Side-chain changes in a nanobody against a DUF2513 protein

The target was a DUF2513 domain-containing protein from Gammaproteobacteria. The site lay mainly along a helix near its N-terminus and the stretch that follows, where hydrophobic side chains sit among charged ones.

Target sequence: MQRNWDTIREILLAVENLEPEKQLHLSDFPEARAHEVSYHVQLIAQSGLIDVTISQSTSLKAKDFFIRNLTWSGHEFLDSIRVKDTWSKIKSVVAEKGGVMTFEVIKAVSTSLIKSAIGS

Starting nanobody: QVQLQESGGGLVQAGGSLRLSCAASGSTSFIVIFGWYRQAPGKEREFVAGINMVRKKKYADSVKGRFTISRDNAKNTVYLQMNSLKPEDTAVYYCAVGEDDDFGLDPMSPEDFDYWGQGTQVTVSS

Predicted structure:
Amino acid sequence: MQRNWDTIREILLAVENLEPEKQLHLSDFPEARAHEVSYHVQLIAQSGLIDVTISQSTSLKAKDFFIRNLTWSGHEFLDSIRVKDTWSKIKSVVAEKGGVMTFEVIKAVSTSLIKSAIGS
Amino acid sequence: QVQLQESGGGLVQAGGSLRLSCAASGSTSFIVIFGWYRQAPGKEREFVAGINMVRKKKYADSVKGRFTISRDNAKNTVYLQMNSLKPEDTAVYYCAVGEDDDFGLDPMSPEDFDYWGQGTQVTVSS
């Protein structure tokens, strides 16, 4: 399963907007996309962006989880991609350059776009 | 393309209850807002209730305390529990869905919703 950066962005946005002491788990996402969501939650966790408990099941079913909040790094990454127009520009710039979407590339392009908008 | 199917409308006596359901299919985004609107004959469509993905809710003043909106995200389904129904609640009730980039529920105009159901009739007799 390939990384889908739109799916990553949407999961992070949902986590940021949780009310205090609320959690997101697998049933908070469409059943038809359960495997996709679970896969991306695991990747986001491996990247240190969310505070989450992921099921230790050996089943082939999509792993359940309980996401509590964004980490500091999660907030910083989401800040670079939160605004829809900025996110669209990042994807366009990376595609135009023939580049691969990575964490570092996304942050670098976002920083460049923000600096251009503000001036030096 | 999203398709919306409302159900649960009907005829009920004043003081009674109904539960509306609306199932969405074909959505590609997780972060959507569901809305319920209603339209009585000769009147403009008016907002009833809204709920976002993280279950933050908003109600029109005329229904607060009587109506409850909820959603089942796994099934892409929104519900409207209508209690203590009054004749003035008589209308066609429409389910609507739109993107919710800011997770806000400040007054939503119908233009903020991309997809609409065909509506279900609710009739409250005296």

Numbering is sequential along each chain and follows no antibody scheme. All structures were modelled, and every verdict on binding is a prediction computed from them, not a measurement.

In the starting binder, CDR1 gathered around target Glu10, with Phe30 also reaching target Ile11, Phe29, Pro30 and Arg33. CDR2 met target Ala14, Asn17, Asp28 and Phe29, while CDR3 laid Phe103 against the helix and formed salt bridges to target Lys84. Each mutant was made from the current lead, initially this design.

1. Serine in place of Phe30 in CDR1, with tyrosine in place of Phe103 in CDR3, was predicted to weaken binding greatly. The mutant could not be placed reliably on the target. Serine lacks the ring that had packed so widely at position 30, a plausible cause, although the tyrosine may have contributed.

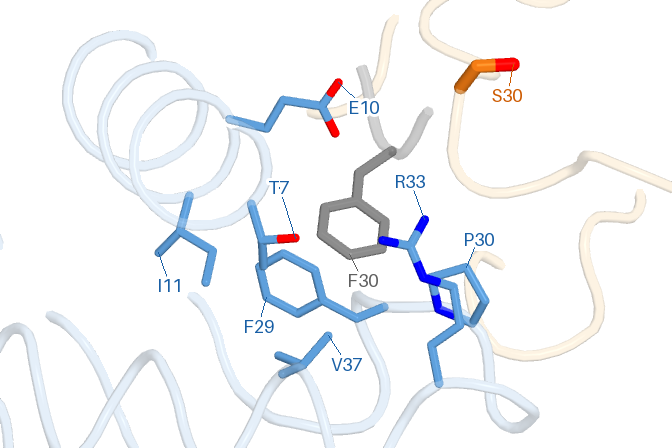
Serine in place of Phe30, overlaid on the earlier pose near target Glu10, Phe29 and Pro30, with the old side chain gray, the new one orange and target residues blue. Dashes in these pictures mark polar contacts in a single prediction; the text counts only contacts that most of the models share.

2. Arginine in place of Ser29 in CDR1 and histidine in place of Phe103 were expected to reduce affinity sharply. Ser29 had hydrogen-bonded to target Glu10, and Phe103 had rested against target Leu13, Ala14 and Asn17. Arginine might seem a natural partner for glutamate, but no dependable model emerged to show such a pairing.

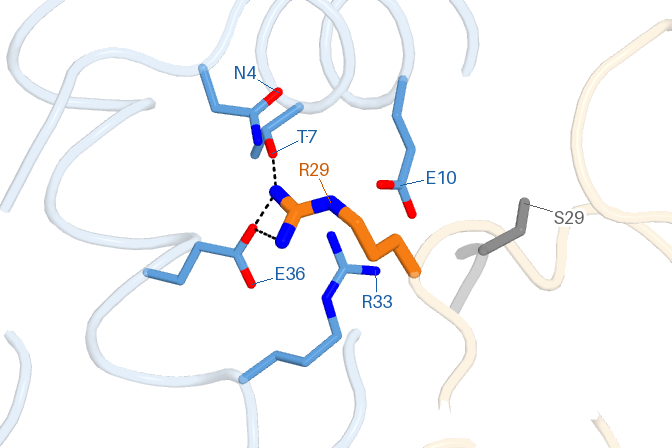
Arginine in place of Ser29, with target Glu10, Arg33 and Glu36.

3. Histidine in place of Ser29 and arginine in place of Phe103 were predicted to be very harmful. The binding geometry was left uncertain. Crowding beside target Glu10 and putting a charge against target Leu13 and Ala14 were both possible causes.

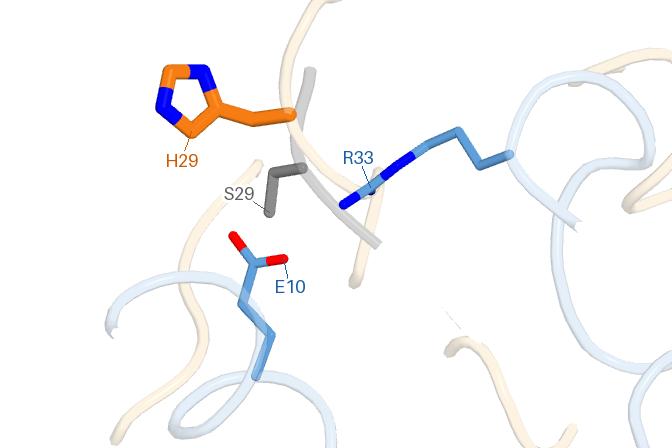
Histidine in place of Ser29, with target Glu10 and Arg33.

4. The mutant with leucine in place of Phe30 and proline in place of Phe103 was expected to be a weaker binder. Leucine kept the backbone hydrogen bond to target Glu10 and most of the packing, trading target Ile11 for Val37. Proline only grazed the target. Retaining a sizeable hydrophobic group at position 30 may have limited the damage.

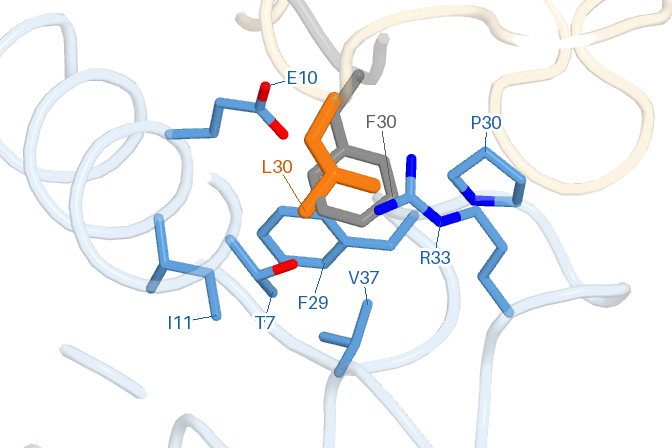
Leucine in place of Phe30, among target Ile11, Phe29, Pro30 and Val37.

5. Arginine in place of Ile31 in CDR1, with serine in place of Phe103, was predicted to be harmless but no improvement, so neither was kept. Ile31 had touched target Glu10; arginine also covered Leu13 and Ala14, though near the like charge of target Arg9. Ser103 made no lasting contact, while binder Asn52 and Lys56 gained hydrogen bonds to target Asn17. Other residues thus appeared to compensate for the missing ring.

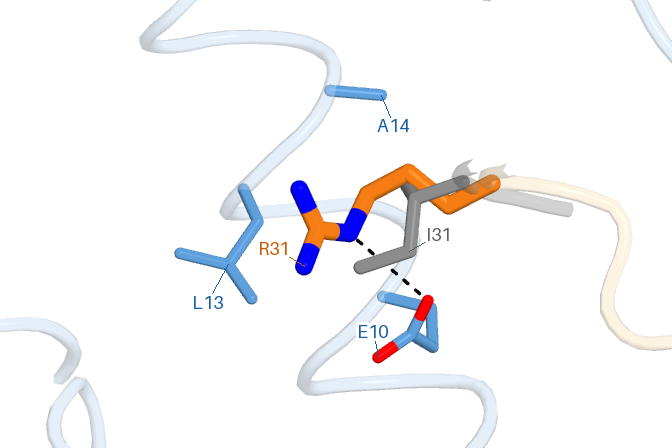
Arginine in place of Ile31, with target Glu10, Leu13 and Ala14.

6. Three CDR2 changes, lysine in place of Met53, aspartate in place of Val54 and asparagine in place of Lys56, were predicted to destabilize the complex severely. Met53 had lain against target Ala14 and Phe29, and Val54 against target Asn17, whereas Lys56 had no regular partner. No trustworthy arrangement was found, perhaps because burying two new charges was too costly.

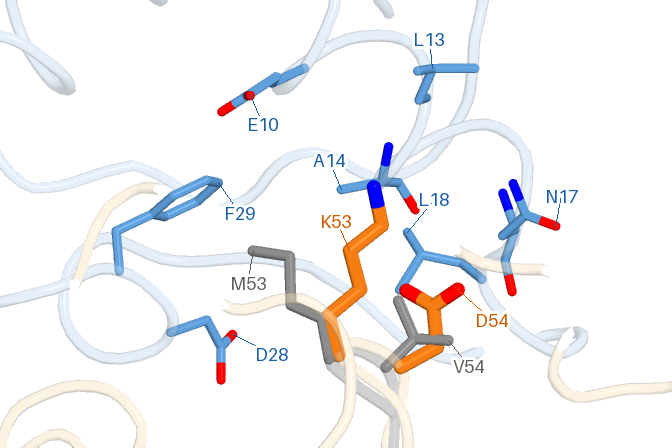
Lysine in place of Met53 and aspartate in place of Val54, overlaid on the earlier pose near target Ala14, Asn17 and Phe29.

7. With arginine in place of Ser29, glutamate in place of Asp102 in CDR3 and leucine in place of Phe103, affinity was expected to fall steeply. Asp102 had only brushed target Asn17, so the other two positions seemed likelier causes, but the model was too uncertain to show new contacts.

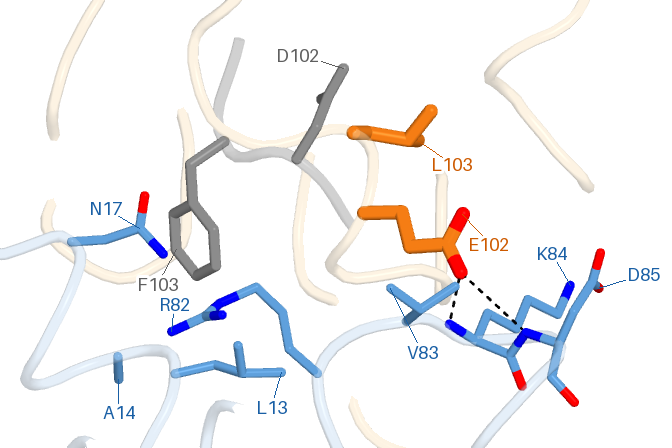
Glutamate in place of Asp102 and leucine in place of Phe103, with target Leu13, Asn17 and Lys84.

8. Arginine in place of Thr28 and serine in place of Ile31, both in CDR1, were predicted to be highly harmful. The Thr28 backbone had hydrogen-bonded to target Arg33, and Ile31 had leaned on target Glu10. Charge repulsion and lost packing could each explain why the mutant had no convincing placement.

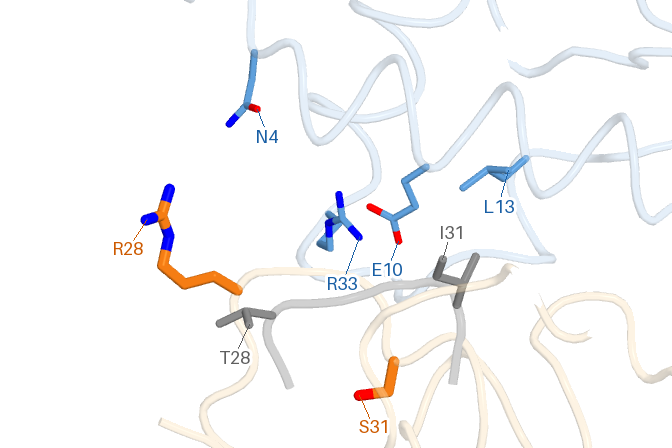
Arginine in place of Thr28 and serine in place of Ile31, with target Glu10 and Arg33.

9. A much weaker binder was expected from tyrosine in place of Phe30 and glutamine in place of Phe103. The nanobody shifted, and Tyr30 hydrogen-bonded to target Asn4 and Thr7 while leaving target Ile11, Phe29 and Pro30. Gln103 held no stable contact. The added hydroxyl may have drawn the ring from its hydrophobic seat toward polar partners.

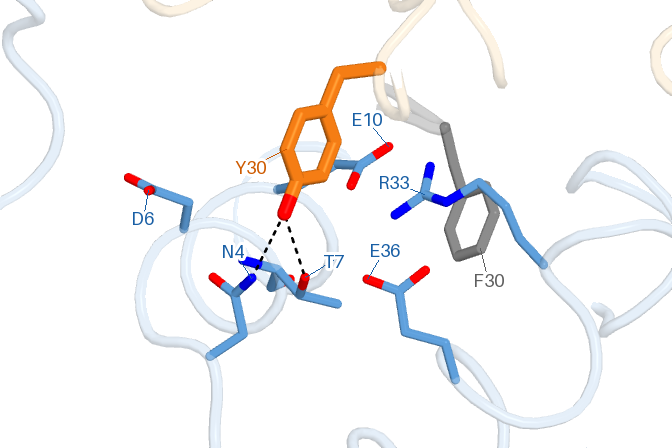
Tyrosine in place of Phe30, with the old binder overlaid on the new pose near target Asn4, Thr7 and Glu10.

10. Phenylalanine in place of both Ser29 and Val54, with asparagine in place of Asp101 in CDR3, was predicted to weaken binding. Phe54 reached beyond target Asn17 to Ala14, Leu18 and Leu24. However, position 29 lost its hydrogen bond, and salt bridges vanished between position 101 and target Lys84 and between binder Arg55 and target Asp28. Any benefit from the extra packing was apparently outweighed.

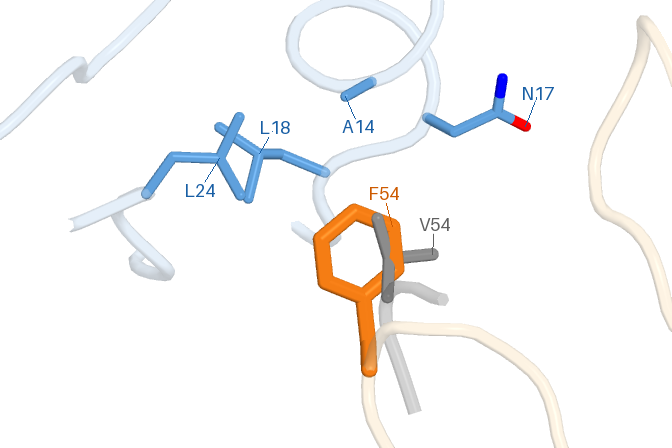
Phenylalanine in place of Val54, with target Ala14, Asn17, Leu18 and Leu24.

11. Leucine in place of Val54, lysine in place of Arg55 in CDR2 and glutamine in place of Asp101 were predicted to strengthen binding, and this mutant became the current lead. Leu54 kept target Asn17 and added Leu18. Lys55 gave up the salt bridge to target Asp28, while Gln101 exchanged the bridge to target Lys84 for packing there and a hydrogen bond to target Arg9. Exposed salt bridges often contribute little, so the new contacts may have more than repaid them.

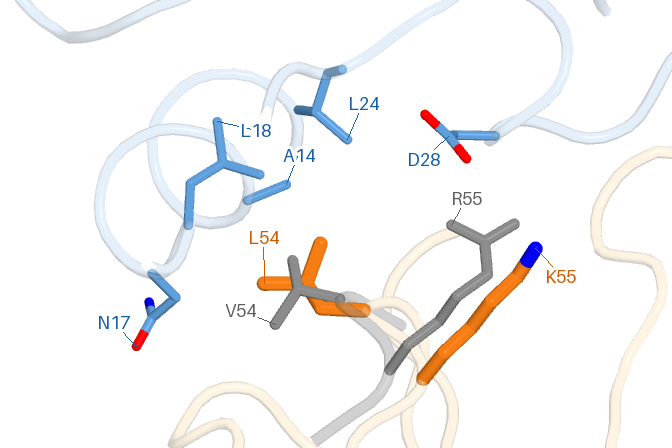
Leucine in place of Val54 and lysine in place of Arg55, with target Asn17, Leu18 and Asp28.

12. Serine in place of Phe30, leucine in place of Met53 and aspartate in place of Gln101 were expected to reduce affinity drastically. In the current lead, Phe30 had touched target Thr7, Glu10, Phe29, Pro30, Arg33 and Val37. No reliable complex emerged, and the missing ring was again a likely contributor, although the other changes also altered contact residues.

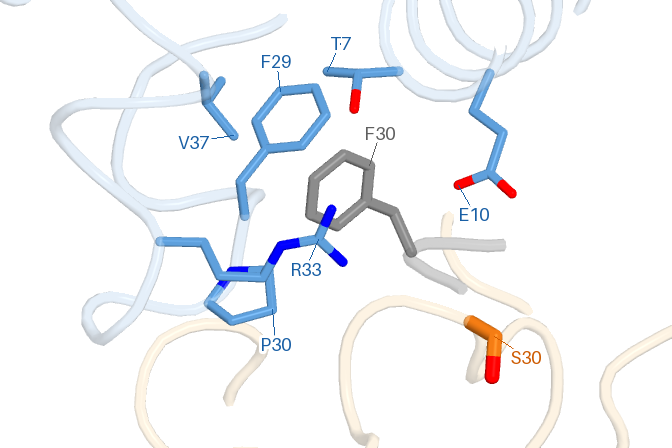
Serine in place of Phe30, overlaid on the earlier pose near target Phe29, Pro30 and Val37.

13. Phenylalanine in place of Ser29 and valine in place of Leu54 were predicted to destabilize the complex greatly. Valine still touched target Asn17 and Leu18, while the new ring lay against target Asp6 and Glu10 without serine's hydrogen bond. Binder Glu99 and Gln101 lost their bonds to target Lys84 and Arg9, respectively, suggesting that the disturbance spread to CDR3.

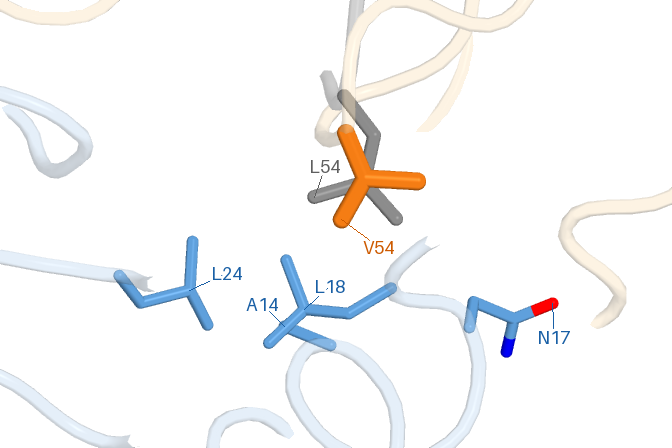
Valine in place of Leu54, with target Asn17, Leu18 and Leu24.

14. The mutant carrying arginine in place of Phe30 and tyrosine in place of Phe103 was expected to be a far weaker binder. Its position on the target was unresolved. A charged group probably suited the hydrophobic surface around target Phe29 and Val37 poorly, though the tyrosine's share was unknown.

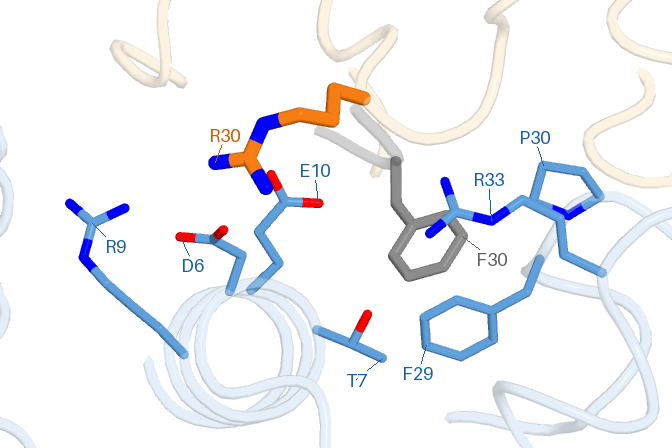
Arginine in place of Phe30, overlaid on the earlier pose near target Glu10, Phe29 and Arg33.

15. Alanine in place of both Ser29 and Phe30 was predicted to be severely harmful. Ala29 had no persistent contact, and Ala30 reached only target Glu10. The CDR3 bonds from Glu99 and Gln101 also disappeared. A methyl group seemed too small to span the surface that the ring had covered.

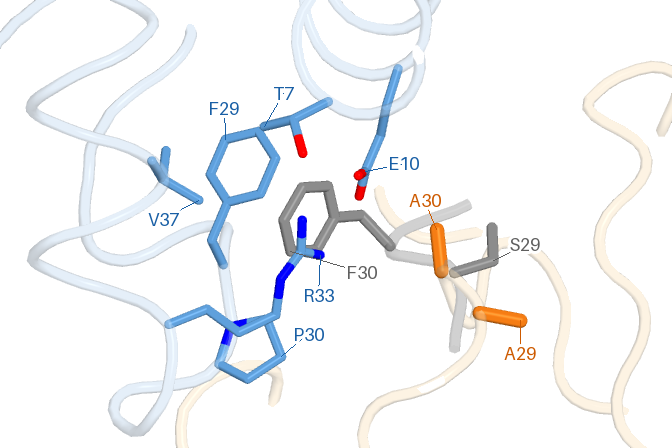
Alanine in place of Ser29 and Phe30, with target Glu10, Phe29 and Arg33.

16. Valine in place of Leu54 and tyrosine in place of Phe103 were predicted to weaken binding substantially. Valine kept the same partners, and tyrosine retained target Leu13 and Asn17 but lost Ala14. Binder Asp100 engaged target Arg9 and Lys84 as the bonds from Gln101 and Glu99 broke. These modest shifts did not explain so large a drop.

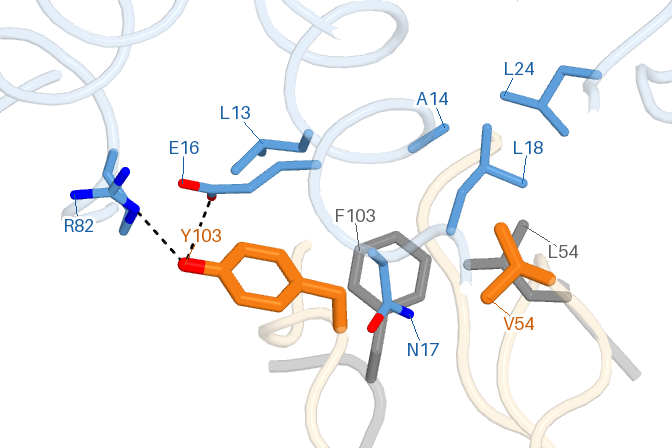
Tyrosine in place of Phe103 and valine in place of Leu54, with target Leu13, Ala14, Asn17 and Leu18.

17. A large loss of affinity was expected with glutamate in place of Ser27 in CDR1 and tryptophan in place of Leu54. Binder Ser27 had scarcely reached target Arg33, whereas Leu54 had nestled against target Asn17 and Leu18. Tryptophan may have been too bulky, but there was no credible structure to check this against.

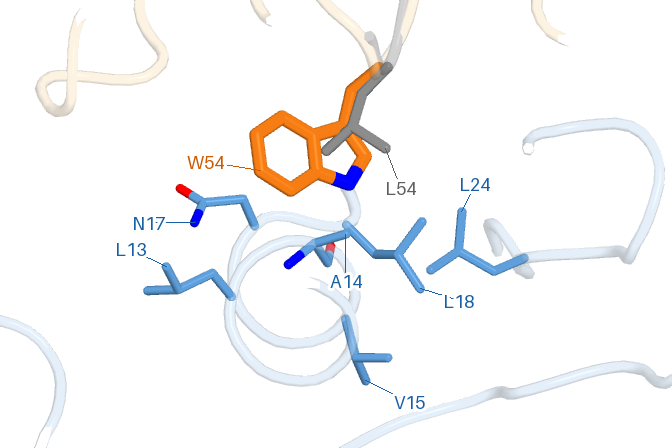
Tryptophan in place of Leu54, overlaid on the earlier pose near target Asn17, Leu18 and Leu24.

18. Alanine in place of the binder's Ser27 and glutamate in place of Asp102 were expected to enhance affinity, and both were kept. The old residues had only skimmed the target, and neither new one made steady contact, so the effect was probably indirect. Leu54 gained target Leu24, and Asp100 formed a salt bridge to target Arg9 and packed against target Lys84. Meanwhile, Ser29 and Ile31 let go of target Glu10, and Met53 of target Ala14.

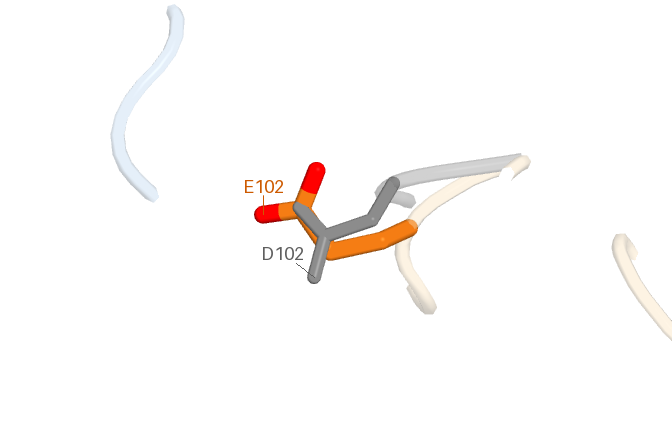
Glutamate in place of Asp102, with no target residue near enough to draw.

Mutant 18 was the best design overall, with a confidently modelled interface, and was expected to be a much stronger binder than the start. It carried Ala27, Leu54, Lys55, Gln101 and Glu102.

Final sequence: QVQLQESGGGLVQAGGSLRLSCAASGATSFIVIFGWYRQAPGKEREFVAGINMLKKKKYADSVKGRFTISRDNAKNTVYLQMNSLKPEDTAVYYCAVGEDQEFGLDPMSPEDFDYWGQGTQVTVSS

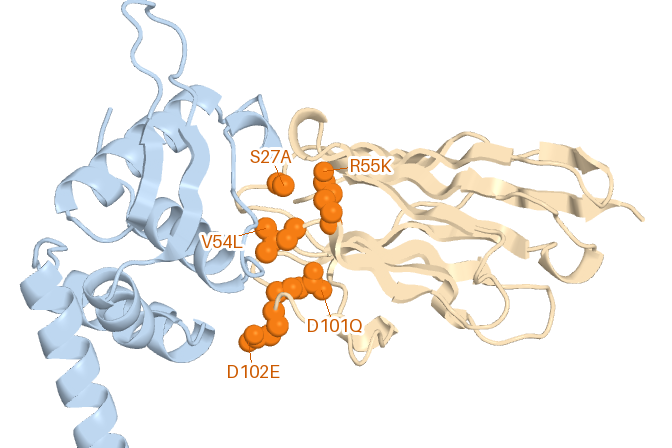
The whole final complex, with the target pale blue, the binder pale orange and side chains that differ from the start as orange spheres.

Every mutant combined changes, so preferences at single positions remain inferences. Above all, the predictions favored a large hydrophobic side chain at binder position 30, preferably phenylalanine, against target Ile11, Phe29, Pro30 and Val37, with its backbone bonded to target Glu10. In CDR2 they favored Met53 against target Phe29 and a medium-sized aliphatic residue, Leu54, against target Asn17, Leu18 and Leu24. In CDR3, the acidic Asp100 paired with target Arg9, and Phe103 covered target Leu13, Ala14 and Asn17, although that ring was dispensable alongside Arg31. Framework residues Asn73, Ala74 and Asn76, never varied, held target Asp28, Glu31 and Pro30, respectively.

The predictions disfavored mutants with small, polar or charged residues at position 30, new charges at 53 and 54, or aromatic bulk at 54. They also favored keeping serine at binder position 29, even though its hydrogen bond was expendable, as were the starting salt bridges from positions 55 and 101.